# Minibinder design against a Blautia ubiquitin-like domain-containing protein

The starting design was a 93-residue helical minibinder, which lay with helices 1 and 3 against a ubiquitin-like domain-containing protein from Blautia. Structures and outcomes were all computed: each effect was judged from a structure predictor's score for the interface, with nothing measured in a lab.

Target sequence, possibly one domain of the protein: MMGKILITLKVPSVEQKFDVLVPDFLPVKDVIPLMAEAVSELTRMMYVSSGAEVLCRDDPSEIFNGEYTLRDYGVADGEYLFLI

Starting binder sequence: NIIAMLIRNIKIVNELIKKVIEKAKRKGIKFSEKTKKLIKEFEELEKEFEEILKLAEKGEKSDEEIIEMLQKLQKKAQILLLEIAEEIEKDSN

Backbone model:
């Protein structure tokens, strides 16, 4: 289909989590800026992107390599991810 | 409060770095010299973080100065997390 999955994105710096629809076919390095932009908008610009954010799984911690896709990591609908 | 948000994120990044290192140690992974150097850089980053927290607590620096210091450290910590995770993965193979 469109290759999008619904995940819960935890953003500890603002102590919030967001249900976001994200492409699972793009490299993580290209998805992270989209996530950061969305979070900035959802927090009315309280969240300020560092440009060096990391995406990872919650438990067990798995640090996503930016060259791979969420599909490569087998991320499922409803999974929790951290934007760090 | 932006200072609190930066401190929170740096704490979480640092805890993740610790978890990645401890997990690798439990698995018996032998660290390369490059990984050992990155771990030493993490130790220095932890010291720098504590120093910034002390400066913020004392009130000797303006909020703007503290924010700038924390923003630089946040970026360093995020980069280091990726580097350590990647090098440990190489060491595990």
């Amino acid at each position: 289909m469109m290759g999008k999955i619904l995940i819960t994105l935890k953003v500890p710096s603002v102590e919030q989590k967001f249900d976001v629809l994200v492409p699972d076919f793009l490299p993580v390095k290209d998805v992270i800026p989209l996530m950061a932009e969305a979070v900035s908008e959802l927090t009315r610009m309280m969240y300020v992107s560092s440009g060096a954010e990391v995406l990872c799984r919650d438990d067990p911690s798995e640090i996503f390599n930016g060259e791979y896709t969420l599909r490569d990591y087998g991320v499922a609908d409803g999974e929790y991810l951290f934007l760090i | 409060n932006i200072i609190a948000m930066l401190i929170r994120n740096i704490k979480i990044v640092n805890e993740l770095i610790k978890k990645v290192i401890e997990k690798a140690k439990r698995k018996g992974i032998k660290f390369s010299e490059k990984t050992k150097k990155l771990i030493k850089e993490f130790e220095e980053l932890e010291k720098e973080f504590e120093e910034i927290l002390k400066l913020a607590e004392k009130g000797e620096k303006s909020d703007e100065e503290i924010i700038e210091m924390l923003q630089k450290l946040q970026k360093k910590a995020q980069i280091l997390l990726l580097e350590i995770a990647e090098e440990i993965e190489k060491d595990s193979n």

On helix 1, M5, N9, I12 and L16 rested against target P12–V14, M46 and I84, while R8 formed a salt bridge with target E15 and a hydrogen bond to the target S13 backbone. On helix 3, Q78 hydrogen-bonded to target S50 and the target I84 backbone, and K75, L81, L82 and A85 covered target A52, V54 and I63.

Each candidate was made from, and compared with, the current lead, meaning the best design up to that point. All replacements were in the binder.

## 1. Positions 5, 8, 12 and 81

M5→V, R8→Y, I12→M and L81→W together were far inferior by the score. No reliable binding pose was predicted. All four original residues had touched the target, three around P12–E15 and L81 at V54 and I63, so the loss could not be assigned to one replacement.

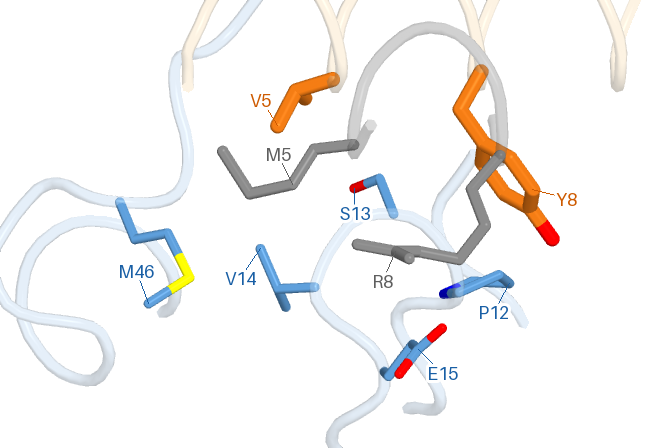
R8→Y and M5→V near target P12–E15 and M46, with old side chains gray, new ones orange and target residues blue. Each close-up shows one of several predicted models, with close polar atoms joined by dashes; the description keeps to bonds found in a majority of the models.

## 2. Position 86

E86→M was superior by the score and became the current lead. On helix 3, glutamate had only grazed target N65, whereas methionine settled against it. An uncharged side chain probably lies against this loop more easily, since it costs less to shield from water.

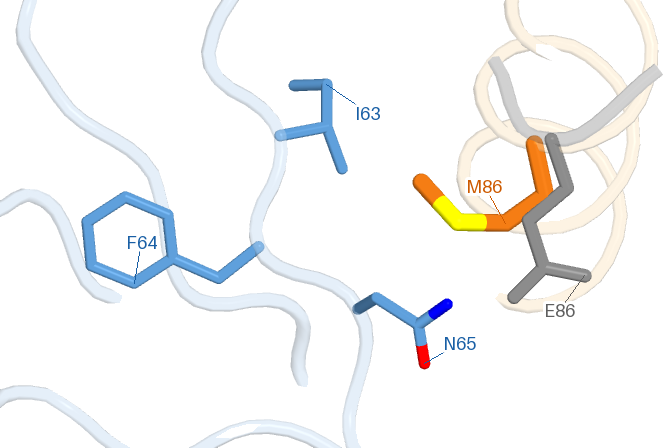
E86→M beside target I63, F64 and N65.

## 3. Position 92

S92→G left the score about level and was not kept. Neither residue made lasting contact with the target from the end of helix 3.

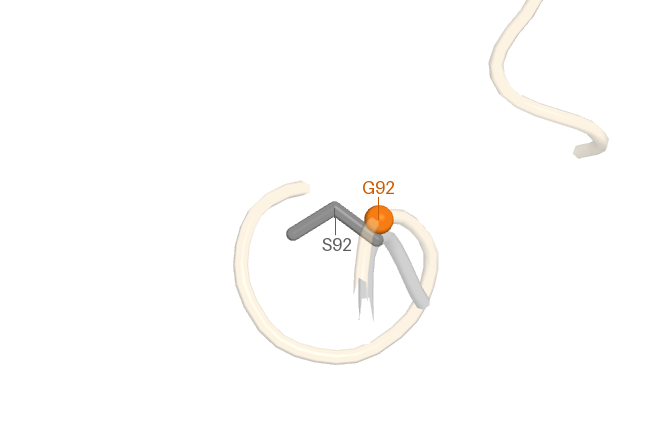
S92→G, with no target residue near enough to draw.

## 4. Positions 8, 74, 75 and 81

The candidate with R8→H, Q74→M, K75→E and L81→I proved far inferior, and the model could not place it with confidence. R8 had bonded to the target S13 backbone, K75 had leaned on target A52, and L81 had covered target V54 and I63. Disturbing both helices at once may have been too much.

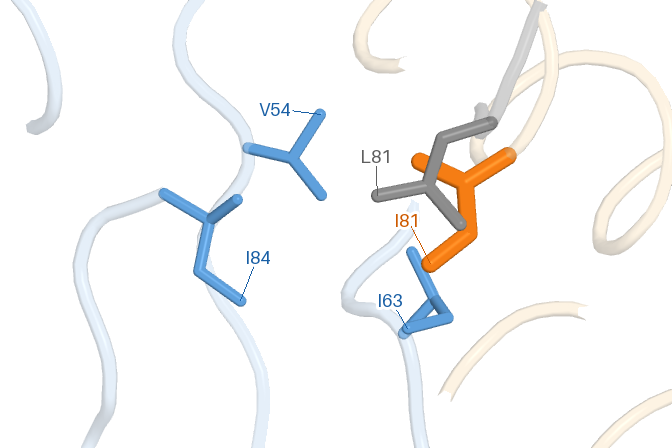
L81→I among target V54, I63 and I84.

## 5. Positions 13, 74 and 86

V13→M, Q74→Y and M86→Y gave a far inferior score. Binder V13 and Q74 had only brushed target I84 and S50, and M86 had rested on target N65. Larger side chains might have crowded the interface, but there was no dependable pose to check.

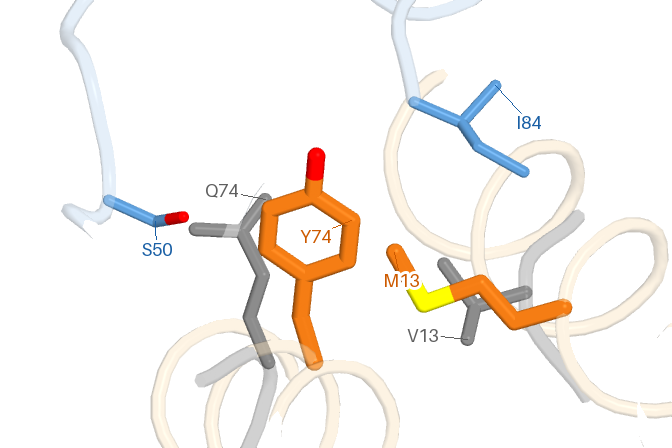
V13→M and Q74→Y near target I84 and S50.

## 6. Positions 1, 9 and 82

With N1→S, N9→H and L82→Y, the candidate was superior by the score and became the current lead. Position 1 stayed clear of the target, and H9 kept the contact with target S13. L82 had only skimmed target V54, I63 and F64, while Y82 lay against target N65 and hydrogen-bonded to the target G66 backbone. Tyrosine's long ring and polar tip plausibly suited this loop, though it was not tested alone.

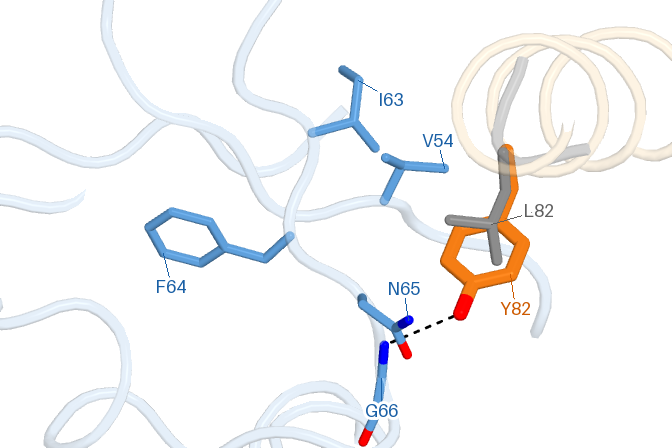
L82→Y with target V54 and I63–G66.

## 7. Positions 16, 19, 71 and 74

L16→V, K19→Y, Q71→L and Q74→L made a superior candidate, and all four were carried forward. On helix 1, V16 kept target P60 but gave up target I84, while Y19 added target S61 and a hydrogen bond to target D59. On helix 3, the glutamines had made little or no contact, but L71 now covered target V48 and S50, and L74 met S50.

Binder I2 also reached target V48, and M5 gained target S13 and Y47 while leaving M46. Broader nonpolar packing may have outweighed the loss of R8's salt bridge to target E15.

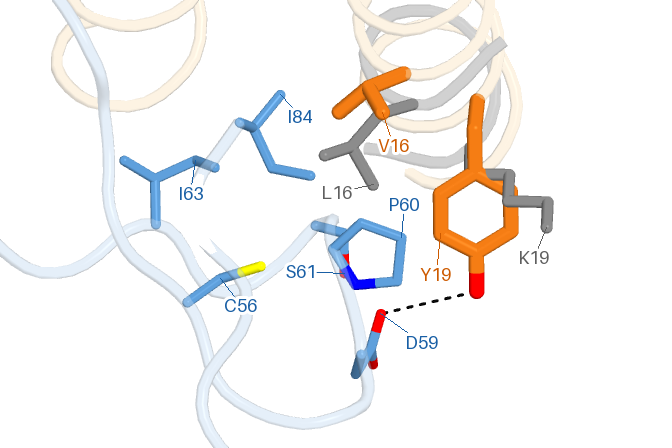
L16→V and K19→Y near target D59–S61 and I84.

## 8. Positions 8, 78 and 82

The score for R8→W, Q78→A and Y82→R was far inferior, and no convincing pose emerged. Each original residue had hydrogen-bonded to target backbone: R8 at S13, Q78 at I84 and Y82 at G66. Alanine could not reproduce Q78's side-chain bonds, a possible contributor.

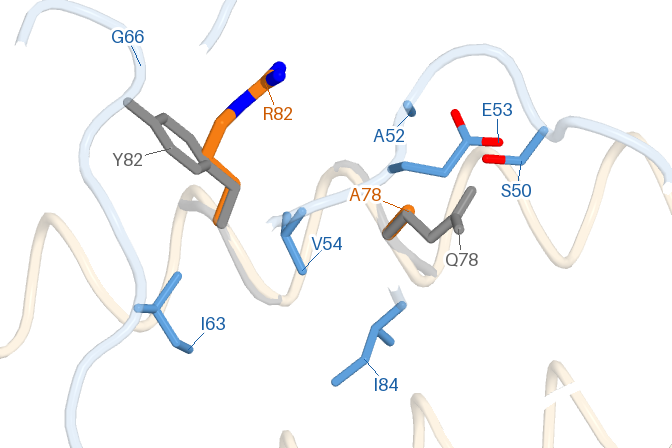
Y82→R and Q78→A near target S50, V54, G66 and I84.

## 9. Position 86

M86→Q scored about the same, so methionine stayed. Packing against target I63 and N65 gave way to hydrogen bonds with the I63 backbone and N65. The site appeared to accept a flexible, uncharged side chain whether polar or nonpolar.

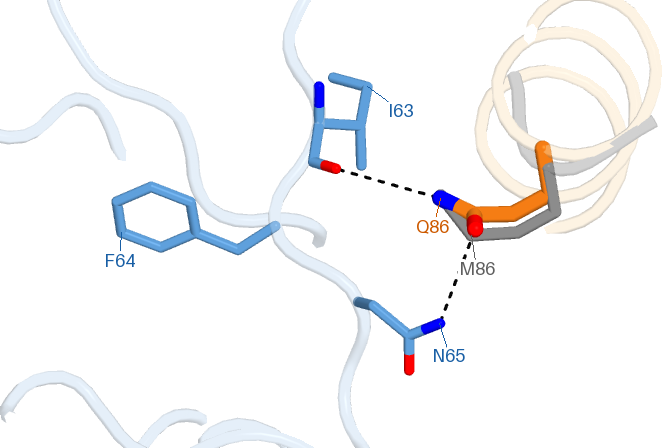
M86→Q beside target I63–N65.

## 10. Positions 19, 71 and 74

Y19→W, L71→I and L74→H were inferior by the score. W19 kept only target S61, losing P60 and the bond to D59. Positions 71 and 74 came away from target V48 and S50, and I2 also left V48. R8 regained its salt bridge to target E15, which apparently did not compensate.

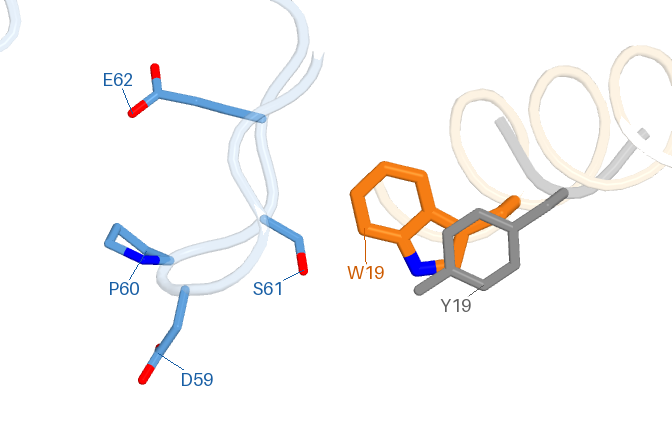
Y19→W beside target D59–E62.

## 11. Position 71

L71→I alone made no clear difference and was not adopted. Isoleucine lost target S50 but kept its hydrophobic contact with target V48. This replacement by itself was therefore unlikely to explain candidate 10.

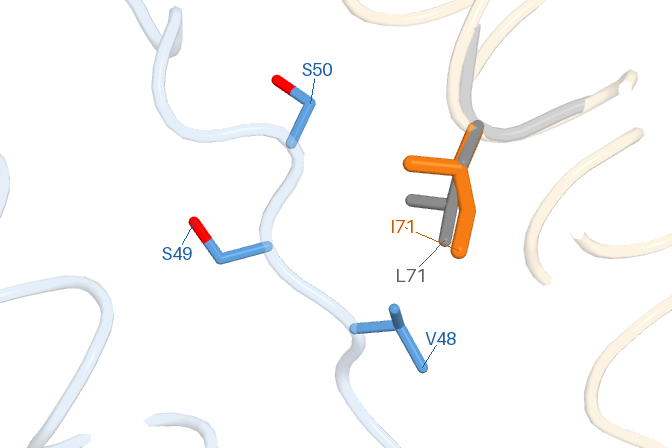
L71→I beside target V48–S50.

## 12. Positions 9, 13, 82 and 85

Combining H9→R, V13→F, Y82→W and A85→L was far inferior by the score. R9 formed a salt bridge with target E53 and bonded to target S50 and the I84 backbone, both partners of binder Q78. F13 added target V54, and L85 stayed on target I63. However, W82 lost tyrosine's bonds to target N65 and G66, and L71 and L74 lost target V48 and S50. The added bulk may have shifted the helices.

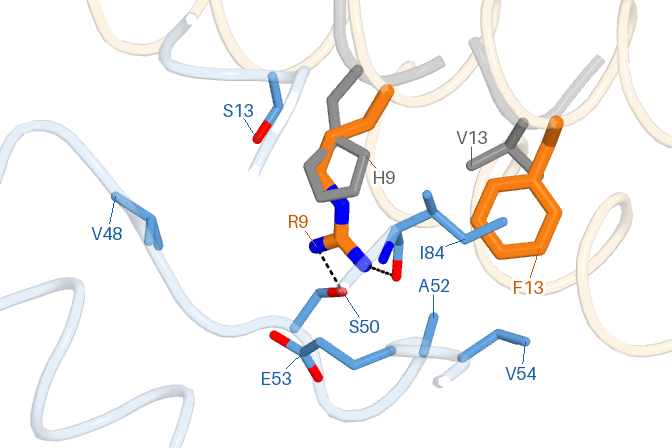
H9→R and V13→F near target S13, S50, E53, V54 and I84.

## 13. Positions 6, 19 and 74

L6→K, Y19→F and L74→M produced an inferior candidate. Position 6 remained marginal to target V48. Lacking a hydroxyl, F19 lost the bond to target D59 and kept only P60. M74 merely grazed target V48 and S50, while I2 left V48 and M5 left target S13 and Y47. Looser packing there was a plausible cause.

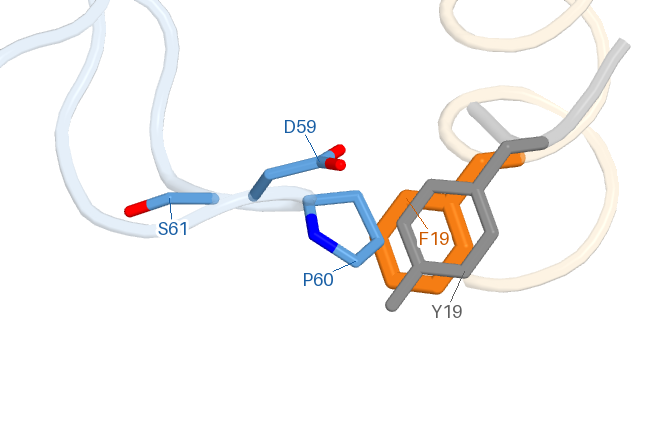
Y19→F beside target D59–S61.

## 14. Positions 9, 16, 19 and 71

By the score, H9→N, V16→F, Y19→K and L71→K were inferior. N9 kept target S13 but lost Y47 and I84. F16 moved from target P60 to target C56, D58, F82 and I84, and K19 paired with target D58. These gains came as K71 and I2 left target V48, a nonpolar residue that probably made a poor neighbor for lysine.

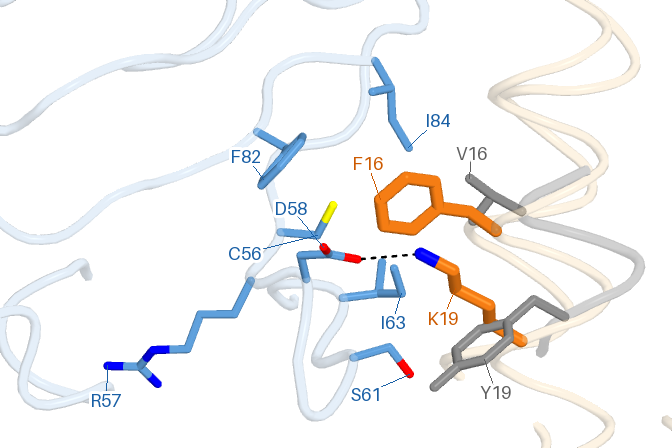
V16→F and Y19→K near target C56, D58, F82 and I84.

## 15. Positions 8, 74 and 85

R8→E, L74→I and A85→E scored as far inferior, with no trustworthy pose. Glutamate at 8 could have repelled target E15, and glutamate at 85 put a charge where alanine had met hydrophobic target I63. Neither was tested separately from the change to L74, which had touched target S50.

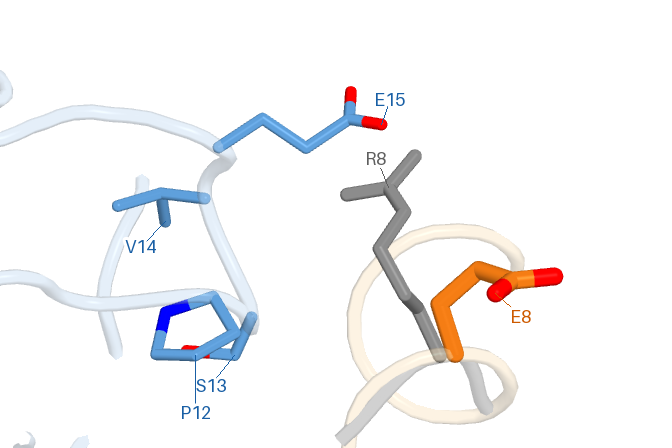
R8→E near target P12–E15, with the variant laid onto the earlier design's pose.

## 16. Position 8

R8→M was roughly equal by the score, and arginine was retained. Methionine lost target E15 and the backbone bond to target S13, which it only brushed, while binder I12 picked up S13. Arginine's contacts thus seemed dispensable, so their loss alone was unlikely to explain the earlier failures involving position 8.

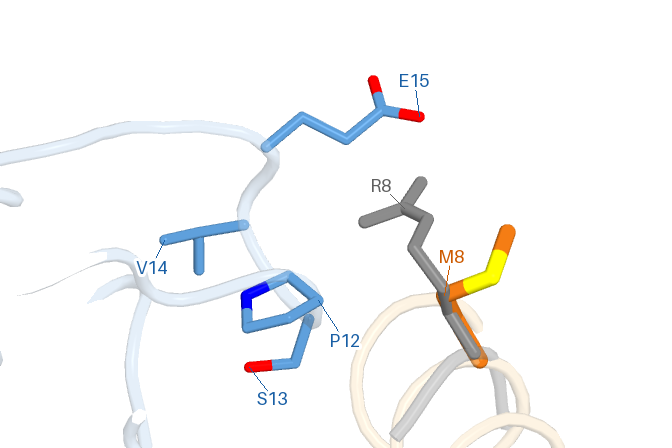
R8→M near target P12–E15.

## 17. Positions 20, 71 and 81

V20→Y, L71→E and L81→I came out inferior. Y20 added target I63 to its contact with S61, and I81 preserved the packing on target V54 and I63. E71 lost target V48 and S50, and I2 again left V48. As in candidate 14, a charge at 71 may have disrupted this patch.

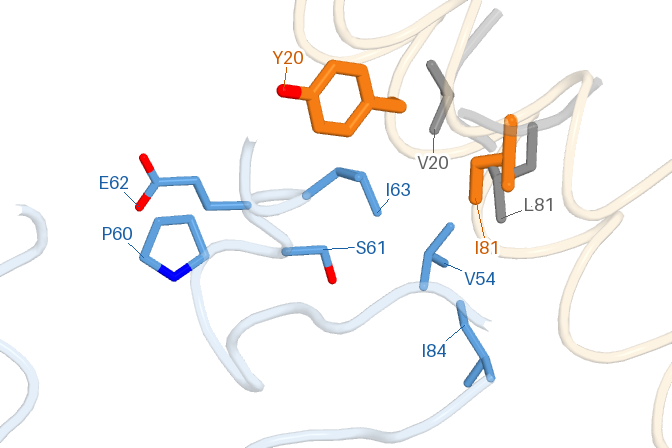
V20→Y and L81→I near target V54, S61 and I63.

## 18. Position 19

Y19→K left the score essentially unchanged and was not kept. Lysine made no lasting contact, giving up target D59, P60 and S61. Tyrosine's contacts therefore looked optional, which suggested that candidate 7 owed its gain to other replacements.

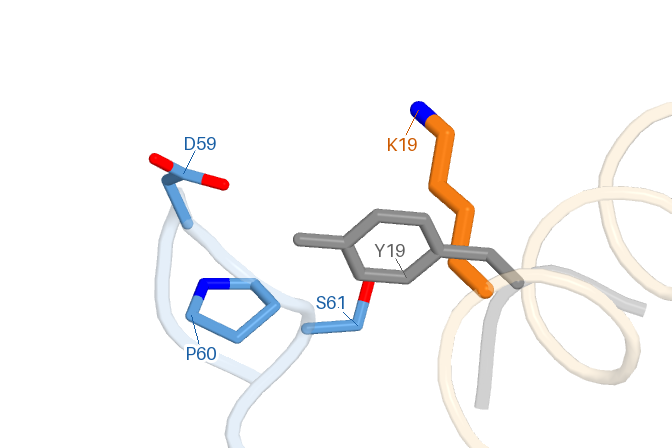
Y19→K near target D59–S61.

## The final design

Candidate 7 was the best overall, far superior to the start by the score and with a confidently predicted interface. It carried N1→S, N9→H, L16→V, K19→Y, Q71→L, Q74→L, L82→Y and E86→M.

Final binder sequence: SIIAMLIRHIKIVNEVIKYVIEKAKRKGIKFSEKTKKLIKEFEELEKEFEEILKLAEKGEKSDEEIIEMLLKLLKKAQILLYEIAMEIEKDSN

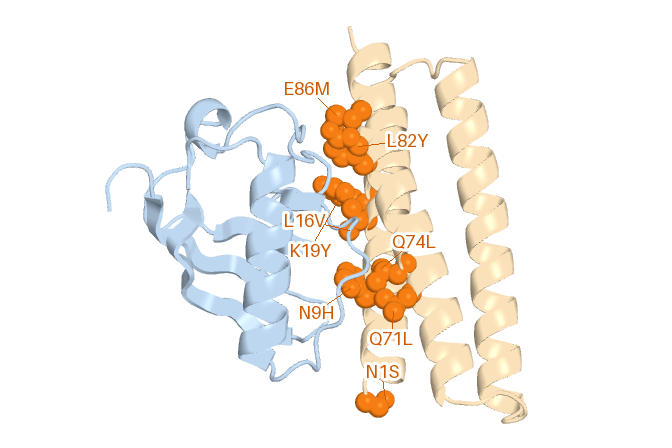
The final complex, with the target pale blue, the binder pale orange and side chains that differ from the start as orange spheres.

## What the predictions favored

The predictions favored nonpolar cover over target Y47–S50, supplied by binder I2, M5, L71 and L74. Leucine or isoleucine served at 71. Contact between I2 and target V48 vanished in candidates 10, 13, 14 and 17, all inferior. Nearby, H9, I12 and V13 enclosed target I84.

Along helix 3, the favored pattern was Q78 bonding to target S50 and the I84 backbone, hydrophobic L81 and small A85 against target I63, and Y82 bonding to target N65 and G66. These preferences were inferred from grouped replacements. The only gain isolated to one position was at 86, where uncharged methionine beat glutamate and glutamine later matched it. Positions 8, 19 and 92 each tolerated a single replacement.

The predictions argued against charges at 71 and 85, glutamate facing target E15, and several bulkier side chains introduced together. New salt bridges did not rescue candidates that had lost their packing around target V48.